# Nanobody design review: the CcmA interface

The target is cell shape determination protein CcmA from a Halobacteriovoraceae bacterium.

Target sequence: MKESDFKSLNFTLLGKNSEYEGDLRISGDTVVNCRVKGTLTILDGAKLTLEREAFVEGSIYCQDIEIFGEVKGSISASGSMTVRASGRVSGIINAQNLSVYPGALLNIEGKAQDQTVS

Starting nanobody, numbered sequentially rather than by an antibody scheme: QVQLVESGGGLVQAGGSLRLSCAASGRTSLIYAMGWFRQAPGKEREFVAAIERPGGRTYYADSVKGRFTISRDNAKNTVYLQMNSLKPEDTAVYYCAALLFPRPVTSEENYQYWGQGTQVTVSS

In silico complex, binder last:
């Protein structure tokens, strides 16, 4: 990877040794592996990945989201929501497509227009 | 489902003030932004103001900046439009709308839910 390739990357990682509280607005693909309390907004159609140690309490606004960790609150996704086997989601959701892997735990109120179980 | 109910419209003299309210019900935690749009007779509906839930950022059309103020009461799930220094050109049906996704708040096509509208008439 050239040095110029690093300068063009639009990517955010919130690592496991951090905690965040408040309203986060992020442009670019985002990986969360920590505790977040508040509002998490992913702009410009970028993808959000919640890794295994992620715990988000509050509201998420995004396009596409993949969940290995835990969410309590609300998720408003304009595209695909994928809950992997380790994923835990409780609260209110809105997603255009919902994919739920065996082992995922969902305690939710919401609608999805397309639902896939793997 | 989100339902929106506007109130506070009416007849007022130029230079006067009105406060519009928009009460939201249903799955309101999904709302990213609430907006106000207006439509005068024979004209296309135009953006007036919007307020985002995250961080409370506000947006105004140039024609209303300095005269209108948008605010919200999260406990009541209600958004307000305080309209001061009203002009006859402000005469229109005002619509409240809800946007669920982080997309531009000024574009009416991005909004998923709409109220019924409330008439504001500003006389000379």
């Amino acid at each position: 990877m050239k040095e110029s390739d690093f300068k063009s990357l639009n990517f955010t990682l919130l690592g496991k040794n951090s905690e965040y509280e408040g309203d986060l607005r992020i442009s670019g693909d985002t990986v969360v592996n920590c505790r977040v309390k508040g509002t998490l907004t992913i702009l410009d159609g970028a993808k959000l990945t919640l890794e295994r140690e992620a715990f988000v309490e509050g509201s998420i606004y995004c396009q596409d989201i993949e969940i290995f960790g835990e969410v309590k609150g609300s998720i408003s996704a304009s595209g695909s929501m994928t809950v992997r086997a380790s994923g835990r989601v409780s609260g209110i959701i809105n997603a255009q497509n919902l994919s739920v892997y065996p082992g995922a735990l969902l305690n939710i109120e919401g609608k999805a227009q397309d639902q896939t179980v793997s | 489902q989100v339902q929106l109910v506007e109130s506070g419209g009416g007849l007022v003299q130029a230079g006067g003030s009105l406060r519009l309210s928009c009460a939201a019900s249903g799955r309101t935690s999904l709302i990213y932004a609430m907006g106000w749009f207006r439509q005068a007779p024979g004209k296309e509906r135009e953006f007036v103001a919007a307020i985002e839930r995250p961080g409370g950022r506000t947006y105004y059309a140039d024609s209303v900046k300095g005269r209108f103020t948008i605010s919200r009461d999260n406990a009541k799930n209600t958004v307000y439009l305080q309209m001061n220094s009203l002009k006859p050109e402000d005469t229109a049906v005002y619509y409240c709308a809800a946007l669920l996704f982080p997309r531009p708040v000024t574009s009416e096509e991005n909004y998923q839910y709409w109220g019924q509208g409330t008439q504001v008439t500003v006389s000379s």

All structures and outcomes here are computed predictions, untested by experiment.

## CDR1 and CDR2 contacts

The first candidate combines R27T in CDR1 with P54A in CDR2. Binder Arg27 only grazes target Ile92, Ile93, Gly110 and Lys111, while binder Pro54 rests against target Thr39 and Tyr61. The predicted binding outcome, compared with the starting design, is a gain, and both substitutions carry forward. The new Thr27 sits against target Ile92, and Ala54 keeps only the Thr39 contact. A short, branched side chain may suit Ile92 better than a flexible arginine, though neither substitution is tested alone.

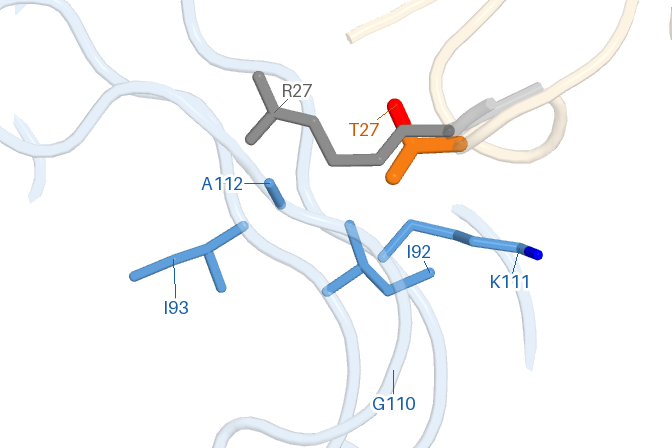
R27T near target Ile92, Ile93, Gly110 and Lys111, with the old side chain gray, the new one orange and target residues blue. Here and below, any dashes link polar atoms that lie close in one sampled model; some don't hold up in repeat predictions, and the text doesn't count them.

The next candidate pairs G26Y with E52Y. Binder Gly26 has no lasting target contact, and binder Glu52 forms a salt bridge with target Arg25. With these substitutions, predicted binding weakens sharply against the best design so far, and both are dropped. The binder can no longer be placed reliably. Losing the charge pair is a plausible cause, but replacing glycine could also strain CDR1.

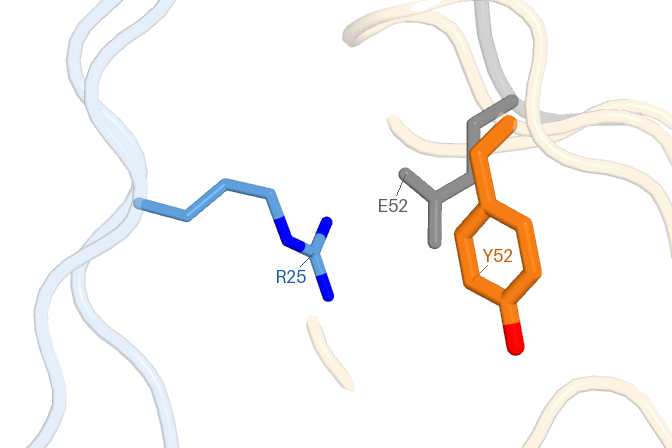
E52Y beside target Arg25, with the variant overlaid on the earlier design's pose.

## The strands carrying target Tyr61 and Ser76

Y32T and L100Y come together. Binder Tyr32 hydrogen-bonds to target Arg25 and lies against Thr41 and Tyr61, while binder Leu100, in CDR3, makes a backbone hydrogen bond to target Ser76. Once both are in place, the binder is predicted to bind far more loosely, so neither is kept. No dependable pose emerges. Threonine probably cannot cover the surface that the ring did, and a bulkier residue at 100 may disturb CDR3.

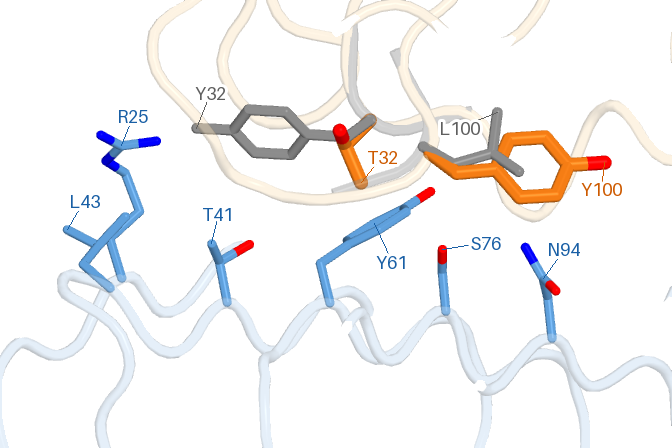
Y32T and L100Y overlaid on the earlier pose, with target Arg25, Thr41, Tyr61 and Ser76.

S29P changes a CDR1 serine that makes backbone hydrogen bonds with target Tyr61 and Ser74. Against the best design so far, the computed outcome is a gain in binding, and the proline stays. It preserves those bonds and adds contact with target Ile92, while binder Arg103 gains a hydrogen bond to target Ser78. The ring likely offers Ile92 a nonpolar partner and may also stiffen the loop in a suitable shape.

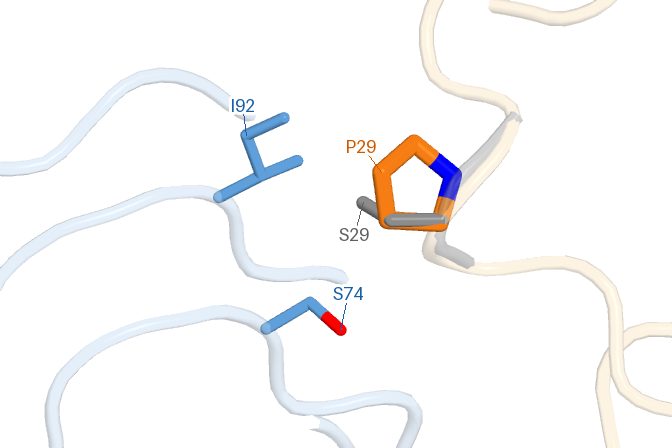
S29P with target Ser74 and Ile92.

## The surface around target Thr41 and Ser78

Another candidate combines R53N, R57H, F101I and P102I. In CDR2, Arg53 brushes target Tyr61, and Arg57 lies against target Arg25 despite their like charges. In CDR3, Phe101 covers target Ser76, Ala77 and Ser78, and Pro102 meets target Thr41, Tyr61 and Cys62. With this set, modelled binding weakens greatly, and the candidate is set aside. Its pose is uncertain. Isoleucines may fit poorly where the CDR3 rings sat, but the CDR2 changes could matter as much.

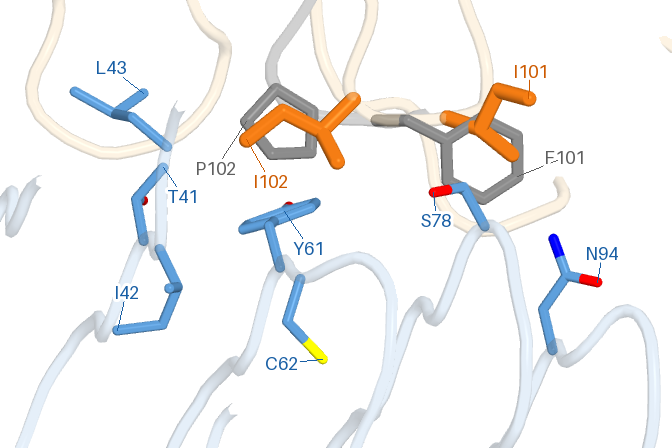
F101I and P102I with target Thr41, Tyr61, Cys62 and Ser78.

Y32F, A54P, L99G and R103Q follow as a group. Binder Tyr32 bonds to target Arg25 and contacts Thr41 and Tyr61, and binder Ala54 touches target Thr39. In CDR3, Leu99 has no persistent contact, and Arg103 bonds to target Ser78. Once these substitutions are made, the binder is predicted to bind more tightly, and this becomes the best design so far.

The new Phe32 keeps the Thr41 and Tyr61 contacts without the hydrogen bond, and the restored Pro54 reaches target Tyr61 again. Binder Gly99 makes no regular contact, and Gln103 only skims target Ser78. The lost hydrogen bonds appear dispensable in this setting, and ring contacts around Tyr61 may matter more, but no single substitution can be credited.

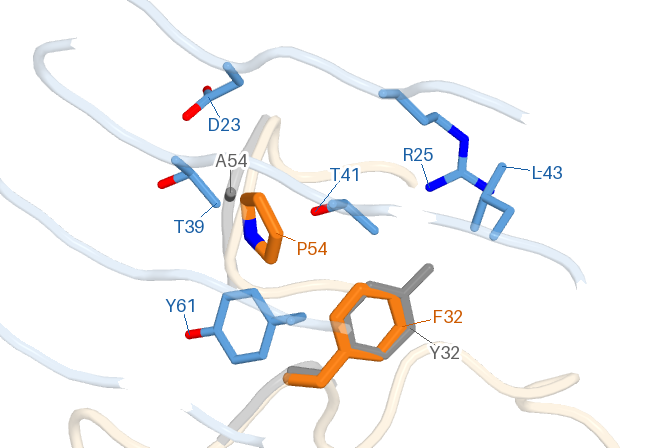
Y32F and A54P with target Arg25, Thr39, Thr41 and Tyr61.

## From target Tyr61 to Ile92

The next pair is P29R and F32Y. Binder Pro29 has backbone hydrogen bonds to target Tyr61 and Ser74 and touches Ile92, while binder Phe32 lies on target Thr41 and Tyr61. The predicted outcome, relative to the best design so far, is a large loss of binding, and the pair is discarded.

Binder Tyr32 recovers its bond to target Arg25, but Arg29 retains only the Tyr61 bond. CDR3 shifts too: Phe101 trades target Ser76 and Ala77 for Tyr61, and Pro102 leaves target Cys62. Since earlier designs accommodate Tyr32, arginine at 29 is the likelier cause, although it is not isolated.

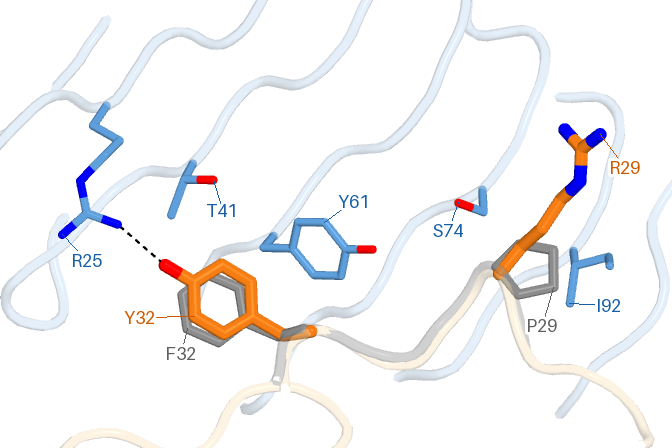
P29R and F32Y with target Arg25, Thr41, Tyr61, Ser74 and Ile92.

F101L alone replaces the CDR3 ring that spans target Ser76, Ala77 and Ser78. With F101L, predicted binding falls steeply, so phenylalanine stays. Leucine reaches only Ser78, and binder Leu30 loses a backbone hydrogen bond to target Ser76. Hydrophobicity alone seems insufficient: a broad, flat ring can cover these small residues and may help keep CDR1 seated.

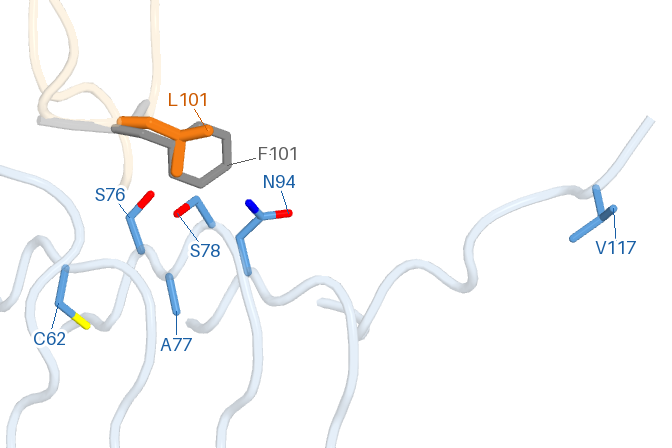
F101L with target Ser76, Ala77 and Ser78.

A broader candidate carries T27S, P29L, R57D and Y111D. Binder Thr27 and Pro29 both touch target Ile92, with Pro29 also bonding to target Tyr61 and Ser74. Binder Arg57 adjoins target Arg25, and binder Tyr111 has no stable contact. With all four installed, the binder is expected to hold the target far more loosely, and none is retained. No trustworthy pose is found. Aspartate could in principle complement Arg25, but any benefit may be outweighed by the changes beside Ile92 or in CDR3.

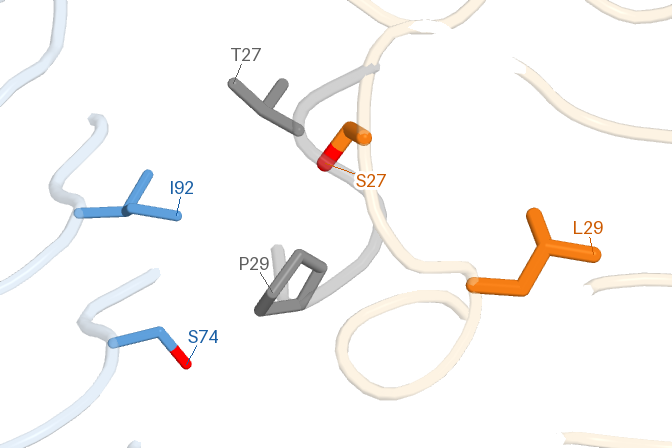
T27S and P29L overlaid on the earlier pose, with target Ser74 and Ile92.

## The patch between target Ser76 and Asn94

L30F alters a CDR1 leucine that makes a backbone hydrogen bond to target Ser76 and nestles among Ser76, Ile92, Ile93 and Asn94. Compared with the best design so far, the modelled result is a loss of binding, and leucine is retained. Phenylalanine keeps those neighbours and adds target Ile75, but loses the hydrogen bond. Binder Thr27 leaves target Ile92 and binder Pro29 loses its bond to target Ser74, although binder Tyr59 gains one to target Arg25. The larger ring probably displaces CDR1.

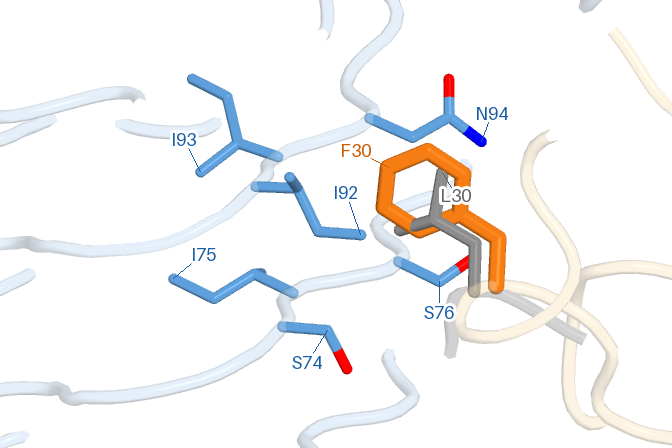
L30F with target Ile75, Ser76, Ile92, Ile93 and Asn94.

L30I changes the same leucine, alongside R57T, which removes the binder arginine next to target Arg25. With this pair, computed binding weakens greatly, and neither carries forward. Binder Ile30 touches only target Asn94, Thr57 has no consistent partner, and Thr27 again loses target Ile92. Branching close to the backbone may fit poorly at 30, and Arg57 may supply useful contact despite its charge; the two effects cannot be separated.

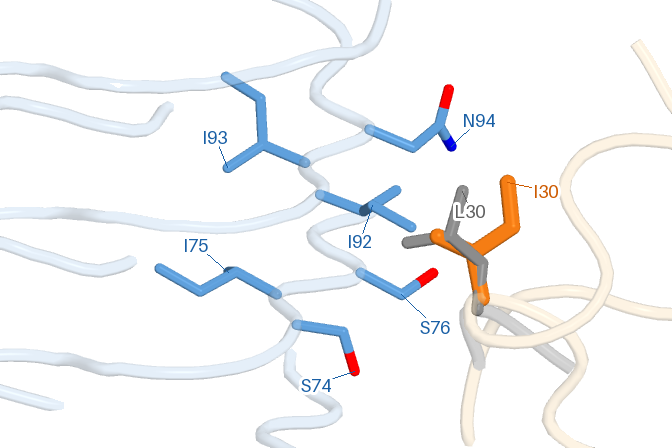
L30I with target Ser76, Ile92, Ile93 and Asn94.

## The contacts at target Thr41 and Tyr61

F32L replaces the CDR1 ring lying against target Thr41 and Tyr61. Once leucine takes its place, the binder is predicted to bind much more loosely, so Phe32 stays. This substitution alone leaves the pose unresolved. Since both tyrosine and phenylalanine support a defined interface, the site probably needs an aromatic ring's size and flatness.

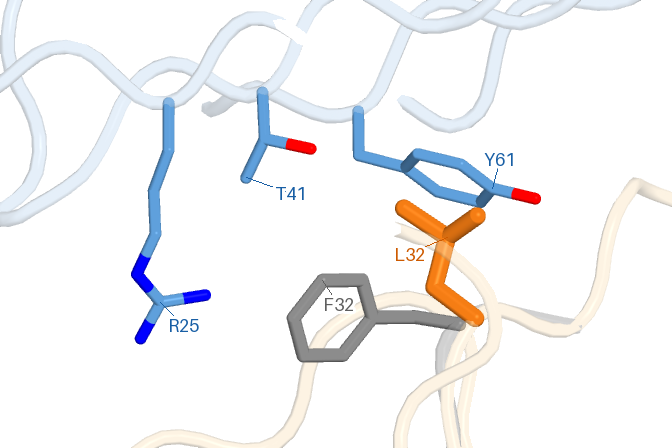
F32L overlaid on the earlier pose, with target Arg25, Thr41 and Tyr61.

F32G removes that same side chain and comes with Q112L, at a CDR3 position without sustained target contact. The predicted outcome against the best design so far is a large loss of binding, and both are rejected. The binder's placement is again unreliable. This fits a need for the ring at 32, though Q112L may contribute.

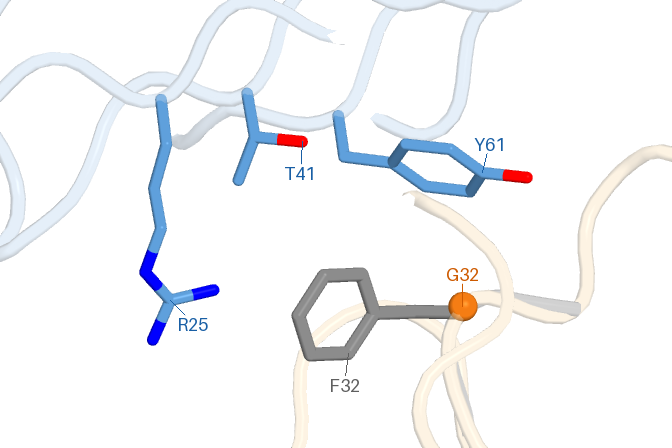
F32G overlaid on the earlier pose, with target Arg25, Thr41 and Tyr61.

I31K is paired with P102W. Binder Ile31 makes a backbone hydrogen bond to target Tyr61, and binder Pro102 sits against target Thr41, Tyr61 and Cys62. With these substitutions, predicted binding drops sharply, and the best design so far stands. There is no firm pose from which to read contacts. Tryptophan may be too large for the proline's space, and lysine may unsettle CDR1.

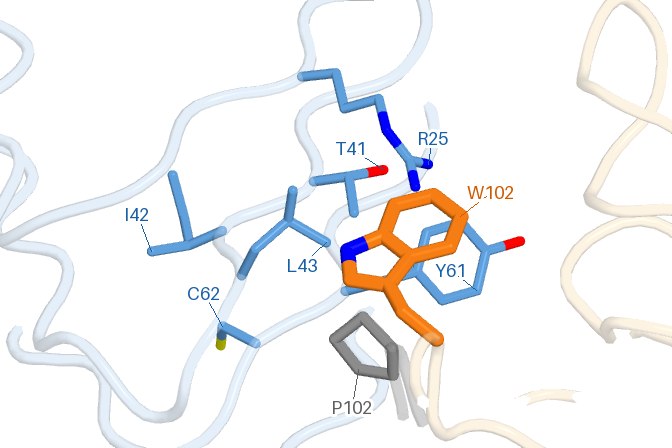
P102W overlaid on the earlier pose, with target Thr41, Tyr61 and Cys62.

P29G, F32L, P54N and F101L span all three CDRs. Binder Pro29, Phe32 and Pro54 each engage target Tyr61, among other residues, and binder Phe101 covers target Ser76 to Ser78. Once these changes are made, the binder is expected to bind far more loosely, and none is kept. No clear binding arrangement emerges. F32L and F101L are each strongly unfavorable alone and probably suffice to explain this, so little is learned about the other two.

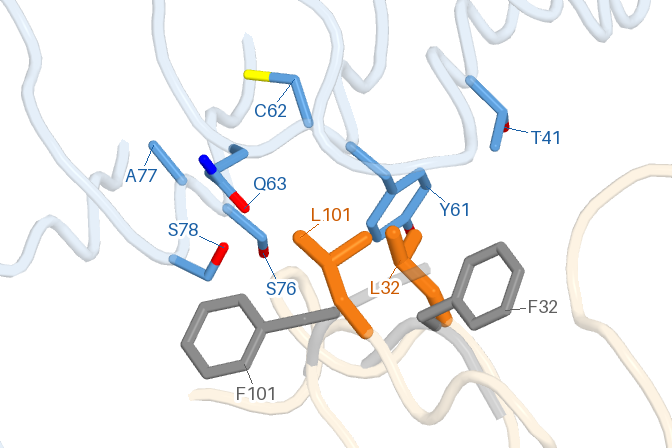
F32L and F101L overlaid on the earlier pose, with target Thr41, Tyr61, Ser76, Ala77 and Ser78.

## The whole interface

The best design overall carries R27T, S29P, Y32F, L99G and R103Q, with position 54 back at its original proline. It is predicted to bind far better than the starting nanobody, and its interface is modelled with confidence.

Final sequence: QVQLVESGGGLVQAGGSLRLSCAASGTTPLIFAMGWFRQAPGKEREFVAAIERPGGRTYYADSVKGRFTISRDNAKNTVYLQMNSLKPEDTAVYYCAAGLFPQPVTSEENYQYWGQGTQVTVSS

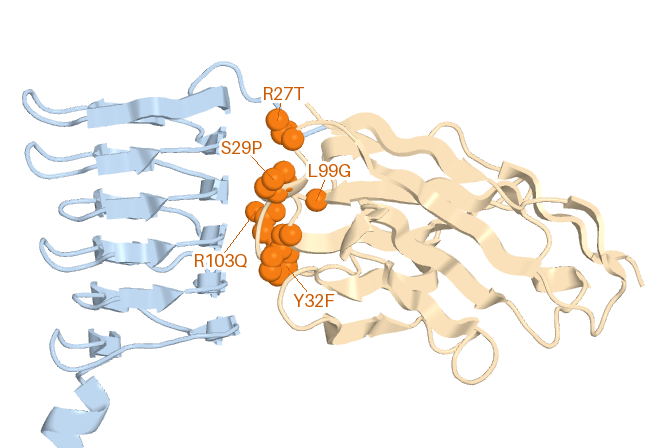
The final complex, with the target pale blue, the binder pale orange and side chains that differ from the start as orange spheres.

The predictions favor a binder that fits rings and compact side chains against CcmA's strands. The clearest evidence, from single substitutions, supports an aromatic residue at binder position 32 against target Thr41 and Tyr61, phenylalanine at 101 across target Ser76 to Ser78, leucine at 30 between target Ser76 and Asn94, and proline at 29 beside target Ile92. Backbone hydrogen bonds to target Tyr61, Ser74 and Ser76 accompany this fit and appear worth preserving.

Combined substitutions give weaker support for binder Thr27 near target Ile92, binder Pro102 near target Tyr61, and binder Glu52 opposite target Arg25. Binder position 54 accommodates proline or alanine. The predictions argue against swapping either interface phenylalanine for leucine or putting a bulky ring at 30, and, less certainly, against isoleucine at 30 or large side chains at 29 and 102.